# Mutations in a nanobody designed against a winged helix-turn-helix protein

The target was a winged helix-turn-helix domain-containing protein from Bacteroidales.

Target sequence: MVRLSINDKAYRIWQLLIDEKCMSVQGIAAHTYYEKEHVLLSLGWLIRENLVVLHDDDGVLLAELVTPISEKYY

Starting nanobody, numbered sequentially rather than by an antibody scheme: DVQLQASGGGSVQAGGSLRLSCVASQNLSDQDLMGWYRQVPGSQRERVALIWGDTTLYAGSVEGRFTISRDNAKNSIYLQMNNLKPEDSAVYYCRAVVDGEYWGQGTQVTVSS

Predicted starting complex, target first:
């Protein structure tokens, strides 16, 4: 039985975005060596925490760090 | 299950300082996302600060005045609040994301002008 460890990957991706500010999903996968599916799940977790937003730039998904952090919990 | 106990609130004049503490019932790790939130009656709870690993982030309204820190040896996080303003008055809650989401009971901060 294989479990997905999303929190560890989310932390690594968040740290990467601290440095890079904005990256494509493909760029994140290439840098981390994570499968694209795991990158997307981790980004979903980060979006829920209001730490990342996604943009669609002509069909390219870009993940952008939220700074300063959201003051509202949602 | 993790239990969080928040303390350190109180009443203070504008310009003053307070230090909030939050003690966890279990060991904390750098991979646990921890934070402080506040709520004014009639409003939604807002995130004030977070710490995850060695990185800290703050709401714009408290940047430069508040400092979050973690002491894993004491299973605690802290919020140092300097140059307090009346609009900082709220109930402050600590939060931990470990194997799930856990909240402290809250501690009241009241800043008088």
């Amino acid at each position: 039985m294989v479990r997905l460890s999303i929190n560890d990957k989310a932390y690594r991706i968040w740290q990467l975005l601290i440095d890079e500010k904005c990256m494509s999903v493909q760029g994140i996968a290439a840098h981390t060596y994570y499968e694209k599916e795991h990158v997307l799940l981790s980004l979903g977790w980060l979006i829920r925490e209001n730490l990342v937003v996604l943009h669609d730039d002509d069909g390219v998904l870009l993940a952008e760090l939220v700074t300063p952090i959201s003051e509202k919990y949602y | 299950d993790v239990q969080l106990q928040a303390s350190g609130g109180g009443s203070v004049q504008a310009g003053g300082s307070l230090r909030l503490s939050c003690v966890a019932s279990q060991n904390l790790s750098d991979q646990d996302l921890m934070g402080w939130y506040r709520q004014v009656p009639g409003s939604q709870r807002e995130r004030v600060a977070l710490i995850w690993g060695d990185t800290t982030l703050y709401a714009g309204s408290v940047e430069g005045r508040f400092t979050i820190s973690r002491d894993n040896a004491k299973n605690s996080i802290y919020l140092q609040m300097n140059n307090l303003k009346p609009e900082d008055s709220a109930v402050y809650y600590c939060r931990a994301v470990v194997d799930g989401e856990y909240w402290g009971q809250g501690t009241q901060v009241t800043v008088s002008s």

All structures and changes in binding described here were computed, and none was measured.

## L50K+D54Q+V98L

The L50K+D54Q+V98L mutant was predicted to bind worse than the starting design, which remained the baseline. In the binder's CDR2, Leu50 had rested against target Trp14 and Asp54 had grazed target Tyr11, while CDR3 Val98 only just reached target Asn7. The mutant could not be placed reliably on the target. A charged lysine may have been ill suited to a hydrophobic contact, but the mutations' effects could not be separated.

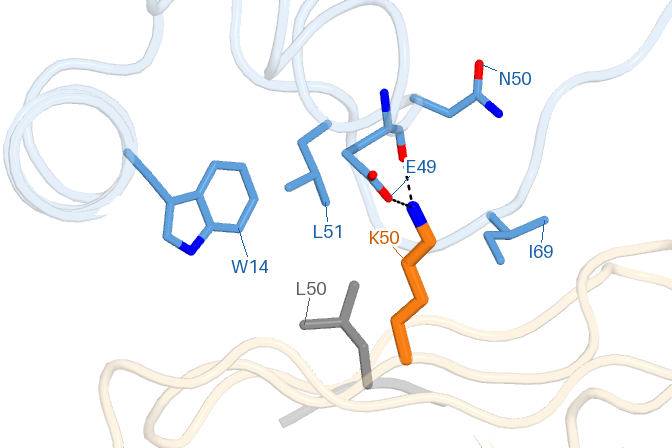
L50K with target Trp14 and Leu51, showing the old side chain in gray, the new one in orange and target residues in blue. Dashes in these pictures mark polar contacts in a single prediction; the text counts only contacts that most of the models share.

## T55Y

T55Y was predicted to be beneficial and became the baseline. In CDR2, Thr55 had packed against target Trp14 and hydrogen-bonded to Gln15. Tyrosine gave up that bond but lay across target Tyr11, Trp14, Gln15 and Ile18, suggesting that a broad ring covered this helical face better than a small polar group.

The binder also shifted. Its Leu50 met target Leu51, and its Asp54 backbone formed a hydrogen bond to target Tyr11. Binder Leu57 left target Trp14, and binder Glu46 moved away from target Glu71, possibly easing repulsion between the acids.

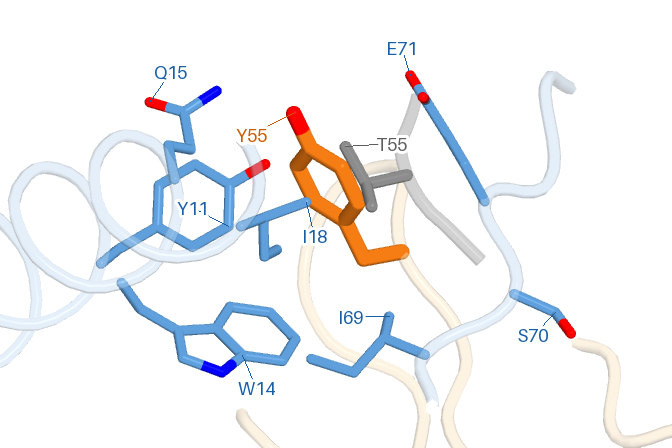
T55Y with target Tyr11, Trp14, Gln15 and Ile18.

## Q31L

Q31L was predicted to be neutral and was not kept. In CDR1, Gln31 had made only glancing contact with target Asn7, Asp8 and Tyr11. Leucine packed against Tyr11, a reasonable pairing of an aliphatic side chain with an aromatic ring, but the contact brought no evident advantage in this design.

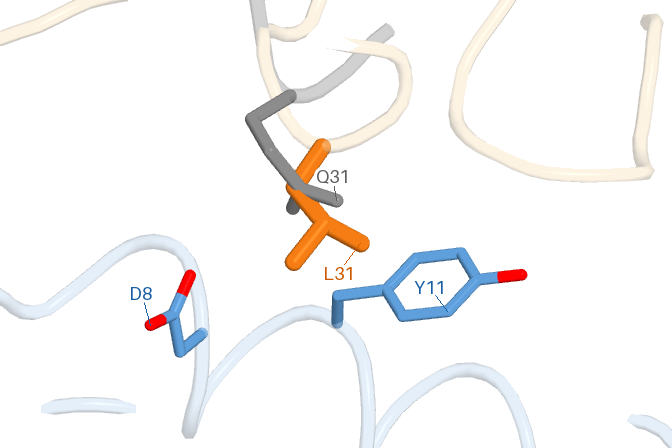
Q31L with target Asp8 and Tyr11.

## L33E+Y58M+V98I

Together, L33E+Y58M+V98I were predicted to stabilize the complex, and all were carried forward. In CDR1, Leu33 had packed against target Trp45. Glutamate hydrogen-bonded to that residue instead, although it also lay against the similarly charged target Glu49. In CDR2, Tyr58 had contacted target Ser70, whereas Met58 paired its backbone with that of target Lys72 and packed against Tyr74. Binder position 98 stayed at the fringe, near target Asn7.

Elsewhere, binder Arg47 lost its hydrogen bond to the target Asn50 backbone, and binder Trp52 lost contact with target Trp45. The new hydrogen bonds may have outweighed these losses, but no single mutation could be credited.

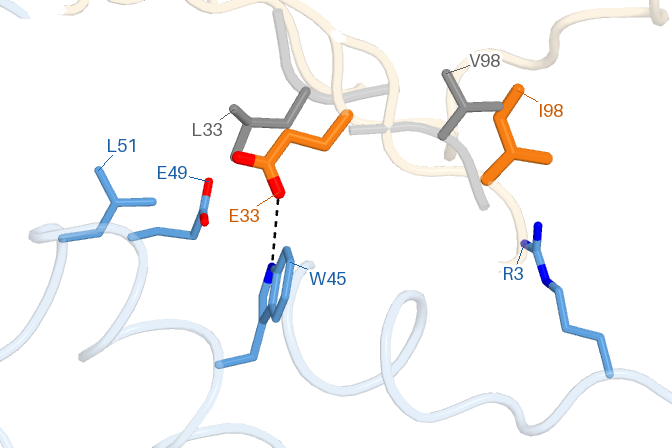
L33E and V98I with target Arg3, Trp45, Glu49 and Leu51.

## D54T

The D54T mutant scored far below the baseline and was discarded. Binder Asp54 had hydrogen-bonded through its backbone to target Tyr11, and with threonine no dependable complex emerged. Because threonine has the same backbone groups, that bond alone did not explain the result. Its branched side chain may have disturbed the CDR2 turn.

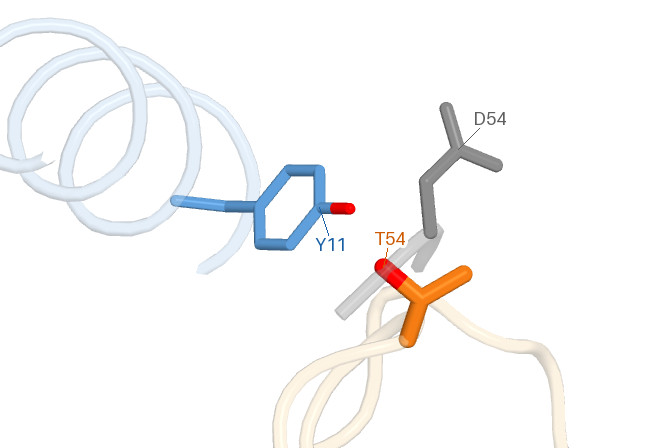
D54T with target Tyr11.

## Q31G+Y55G+M58Y

Q31G+Y55G+M58Y was predicted to be strongly deleterious, leaving the baseline unchanged. The mutations removed the binder ring that covered target Tyr11, Trp14, Gln15 and Ile18, replaced the methionine beside target Tyr74, and stripped the side chain from the binder's peripheral Gln31. The mutant's position on the target was uncertain. Loss of the ring was a plausible cause, although the glycines could also have loosened the loops.

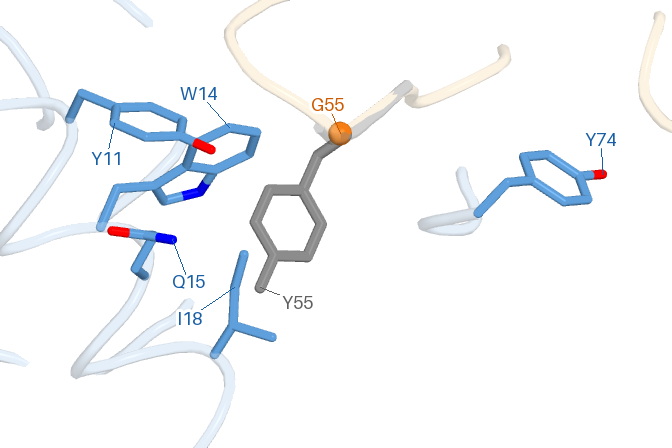
Y55G laid onto the baseline pose, with target Tyr11, Trp14, Gln15 and Ile18.

## L50F

With L50F, the nanobody was predicted to bind far worse, so leucine was retained. Binder Leu50 by now only brushed target Trp14. A larger residue might have closed the gap, but phenylalanine yielded no trustworthy binding geometry. Its rigid ring may have crowded neighboring residues, since light contact with a target need not mean that there is room to spare.

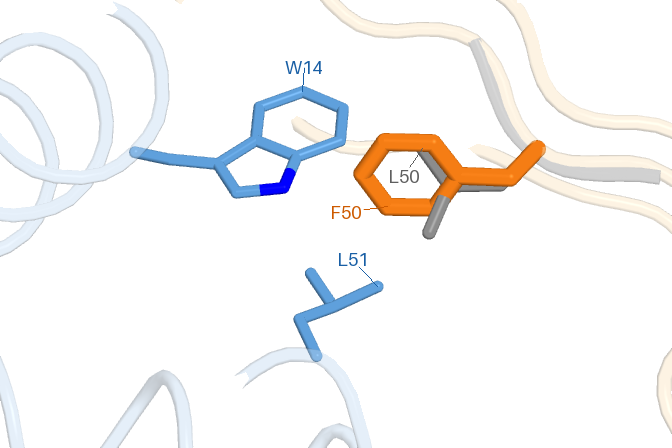
L50F superimposed on the baseline pose, with target Trp14 and Leu51.

## D54G+Y55L+T56Q

The combination D54G+Y55L+T56Q was predicted to destabilize the complex severely and was dropped. These consecutive binder residues had linked separate parts of the target: Asp54 and Tyr55 engaged the helix bearing Tyr11, while Thr56 paired its backbone with target Tyr74. New contacts could not be assigned with confidence. A more flexible turn or poorer coverage of the helix by leucine could each have contributed.

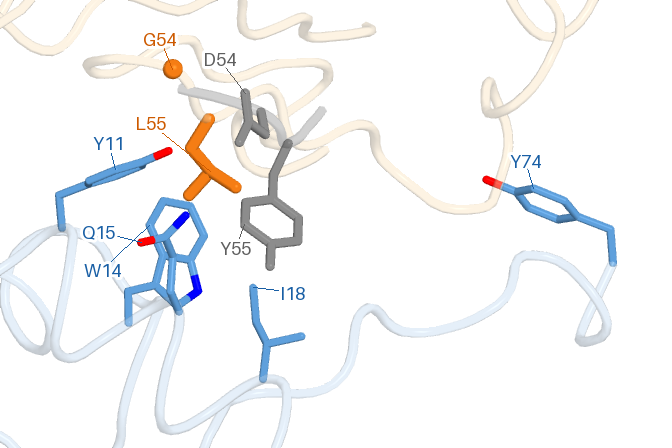
Y55L and D54G with target Tyr11, Trp14, Gln15, Ile18 and Tyr74.

## D54E

D54E scored far below the baseline and was not adopted. Glutamate kept the negative charge of binder Asp54 and added only a methylene group, yet the arrangement that included the backbone bond to target Tyr11 was no longer reliably predicted. Charge alone therefore seemed insufficient, and side-chain length probably mattered.

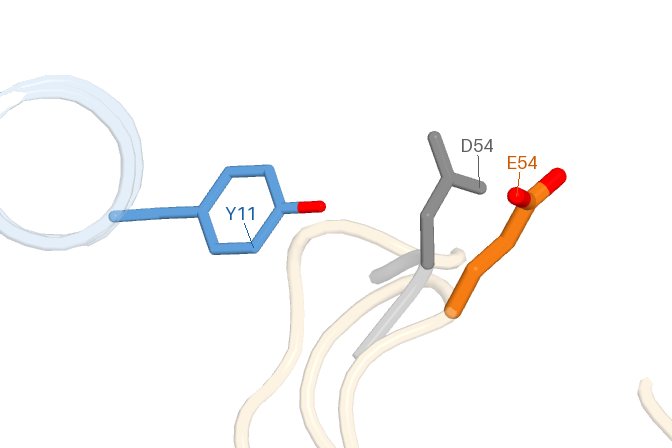
D54E with target Tyr11.

## Q31Y+M58Y+I98V

The Q31Y+M58Y+I98V mutant scored about level with the baseline, which stayed in place. Binder Tyr31 packed against target Tyr11, which glutamine had only skimmed. Restoring binder Tyr58 exchanged the backbone bond to target Lys72 and the packing on Tyr74 for a faint contact with Ser70. Binder Val98, like isoleucine, scarcely reached target Asn7. A gain at position 31 may have offset a loss at 58, or each change may have mattered little.

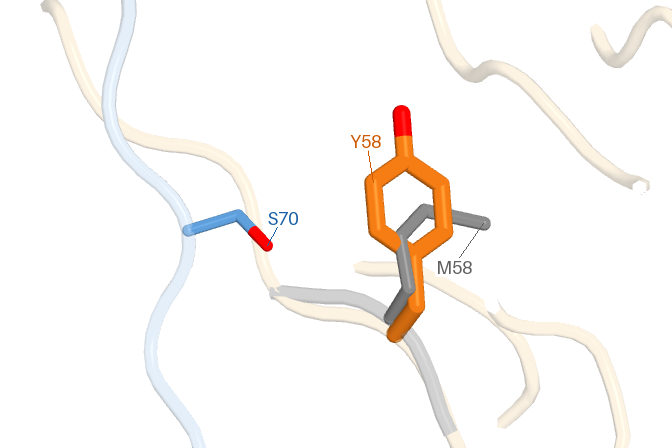
M58Y with target Ser70, the old binder laid onto the new pose.

## D54L

D54L was predicted to be highly deleterious and was set aside. Binder Asp54 had made its backbone bond to target Tyr11, whereas the leucine mutant had no well-defined placement. Leucine resembles aspartate in shape but is nonpolar, which suggested that shape without the carboxylate was also insufficient.

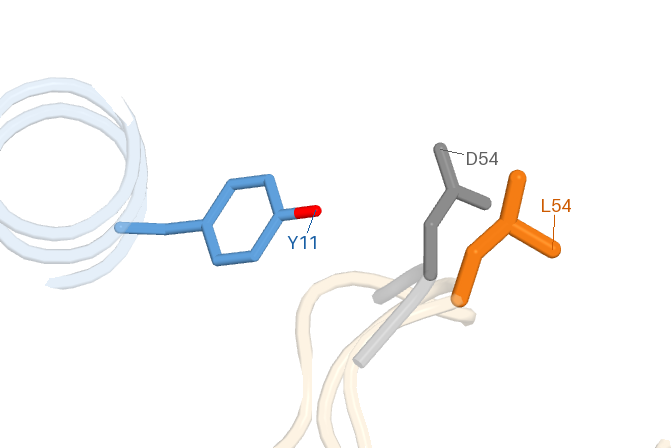
D54L laid onto the baseline pose, with target Tyr11.

## Q31L on the L33E+T55Y+Y58M+V98I background

On this background, the Q31L mutant was predicted to bind better and became the baseline. Binder Gln31 had lightly touched target Asp8 and Tyr11, and leucine again packed against Tyr11, plausibly extending the hydrophobic cover supplied by CDR2. The same contact had appeared when this mutation was neutral, so it did not explain the difference. The intervening mutations may have changed its value.

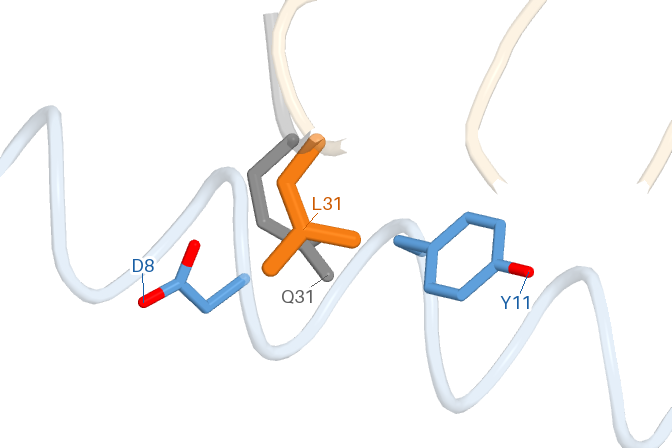
Q31L on this background, with target Asp8 and Tyr11.

## G100A

G100A was predicted to destabilize the complex, and glycine was kept. Neither residue at this CDR3 position made a persistent contact with the target. However, Glu63 in the binder framework lost its hydrogen bond and packing with target Tyr74. The effect was presumably indirect, perhaps because alanine restricted a loop conformation available to glycine.

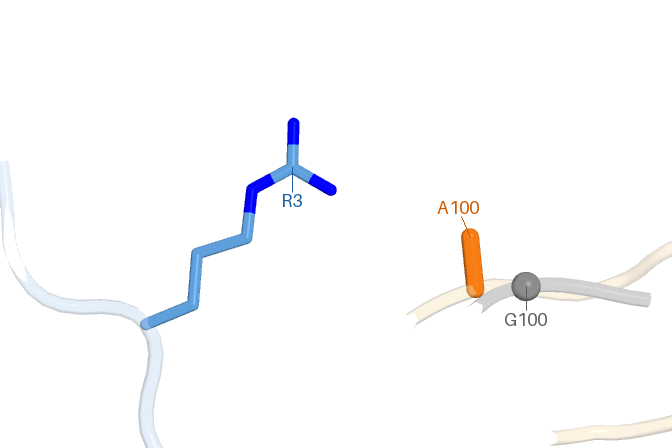
G100A with target Arg3.

## W52V+D54M+L57R

The W52V+D54M+L57R mutant was predicted to bind much worse and was rejected. Binder Trp52 had nestled among target Ala10, Tyr11, Trp14, Leu46 and Leu51. Binder Asp54 had bonded to target Tyr11, and binder Leu57 had lain along target Glu71, Lys72 and Tyr73.

The mutant was modelled on a different surface. Its Val52 contacted target Ser24 and Leu62, its Met54 made packing and a backbone hydrogen bond with target Asp57, and its Arg57 touched target Cys22 and formed a salt bridge with Glu64. These contacts apparently did not compensate for leaving the original hydrophobic site, although the responsible mutation was not isolated.

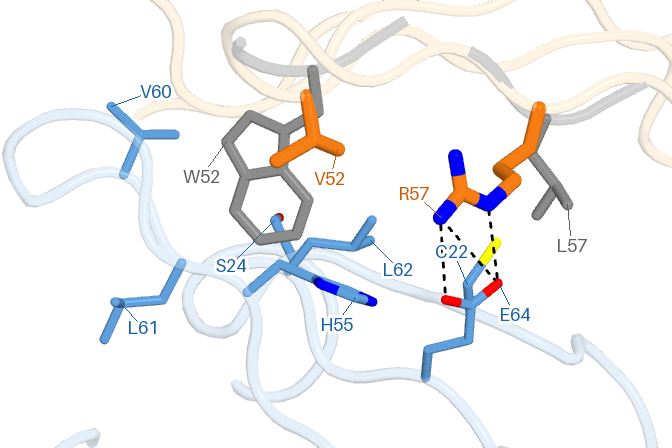
W52V and L57R with target Cys22, Ser24, Leu62 and Glu64, the old binder laid onto the new pose.

## D54V

D54V was predicted to be strongly destabilizing, so the baseline kept aspartate. The model gave no reliable position for the mutant, leaving the fate of the backbone bond to target Tyr11 unknown. Together with the threonine, glutamate and leucine results, this suggested that a short carboxylate side chain helped hold CDR2 in shape, a role the target contacts could not confirm.

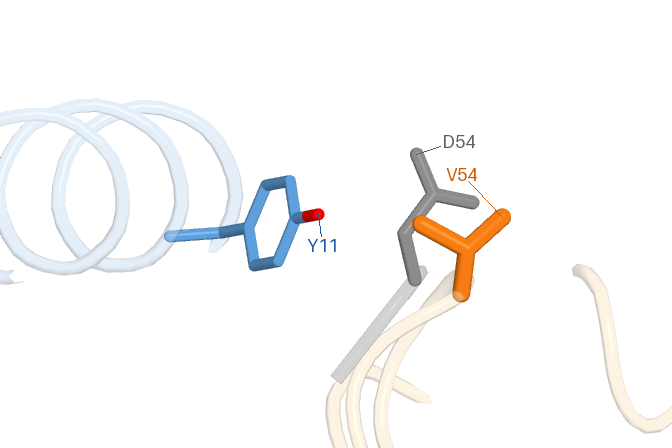
D54V superimposed on the baseline pose, with target Tyr11.

## Y55K

The Y55K mutant scored far below the baseline and was not pursued. Binder Tyr55 had covered target Tyr11, Trp14, Gln15 and Ile18, but no convincing complex was obtained with lysine. A flexible, charged chain was probably a poor substitute for a flat ring on this largely nonpolar surface.

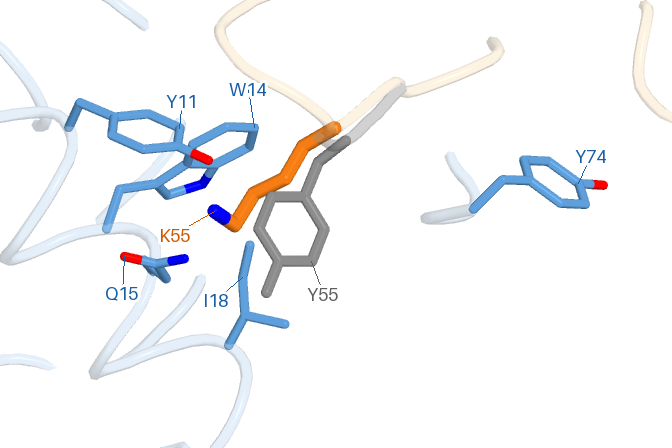
Y55K laid onto the baseline pose, with target Tyr11, Trp14, Gln15 and Ile18.

## Y55W

With Y55W, the nanobody was predicted to bind far worse, and tyrosine was retained. Tryptophan reached the same target residues as tyrosine, but neighboring contacts suffered. Binder Thr56 lost its backbone pairing with target Tyr74, and binder Leu57 came away from target Glu71 and Lys72. The larger ring appeared to fit the helix only by displacing CDR2 from the target strand.

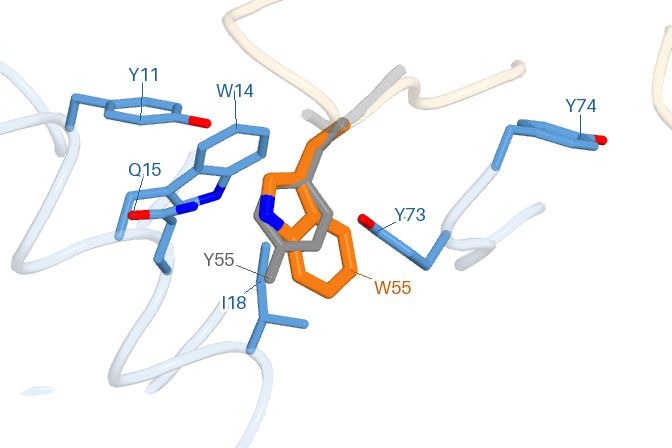
Y55W with target Tyr11, Trp14, Gln15, Ile18, Tyr73 and Tyr74.

## Y55N

Y55N was predicted to be severely deleterious, and the baseline stood. Whereas binder Tyr55 had spanned the target helix from Tyr11 to Ile18, the asparagine mutant could not be positioned with confidence. Its small, polar amide probably offered too little surface to replace the ring.

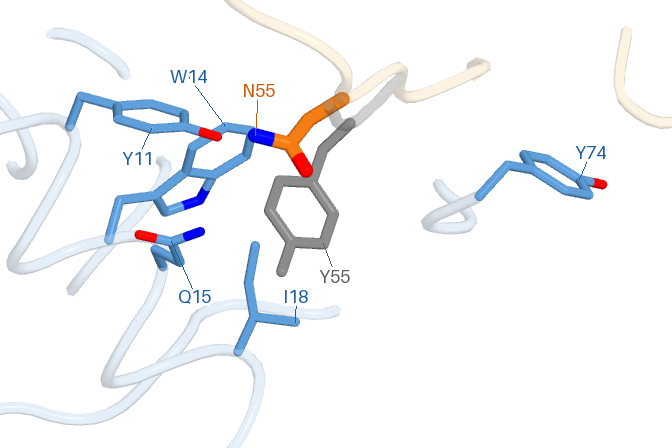
Y55N superimposed on the baseline pose, with target Tyr11, Trp14, Gln15 and Ile18.

## The resulting design

The best design carried Q31L+L33E+T55Y+Y58M+V98I. It was predicted to bind far better than the starting nanobody, although its interface was modelled with only moderate confidence.

Final sequence: DVQLQASGGGSVQAGGSLRLSCVASQNLSDLDEMGWYRQVPGSQRERVALIWGDYTLMAGSVEGRFTISRDNAKNSIYLQMNNLKPEDSAVYYCRAVIDGEYWGQGTQVTVSS

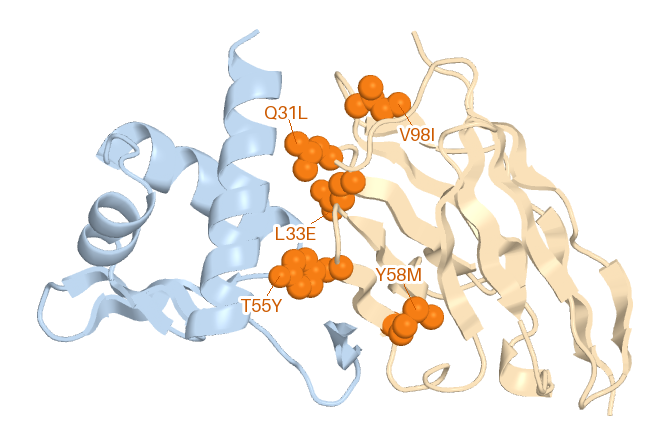
The whole final complex, with the target in pale blue, the binder in pale orange and side chains that differ from the start as orange spheres.

## What the predictions favored

The predictions favored hydrophobic coverage of the target helix around Tyr11 and Trp14. Binder Trp52 sat between this helix and target Leu46 and Leu51, although it was never mutated alone. Binder position 55 did best with tyrosine, apparently broad enough to cover the helix without disturbing its neighbors. Binder Leu31 added packing on target Tyr11, with a benefit that depended on the background.

Along the target's C-terminal segment, the favored design relied on backbone pairing, with binder Thr56, Met58 and Gly60 bonded to target Tyr74, Lys72 and Ser70, respectively. Binder Leu57 and Glu63 added side-chain contacts there, and binder Arg47 formed a salt bridge with target Glu71. On the other contacted helix, target Trp45 received a hydrogen bond partner in binder Glu33 and nonpolar packing from Val97, while binder Arg95 and Glu101 complemented the charges of target Glu49 and Arg48. These roles came from the modelled structure and were not tested by single mutations.

Within the binder, the predictions disfavored every tested replacement of Asp54 or Tyr55, as well as phenylalanine at position 50 and alanine at 100. They favored adding packing on the Tyr11 helix while preserving the backbone pairing and the small residues that appeared to shape the loops.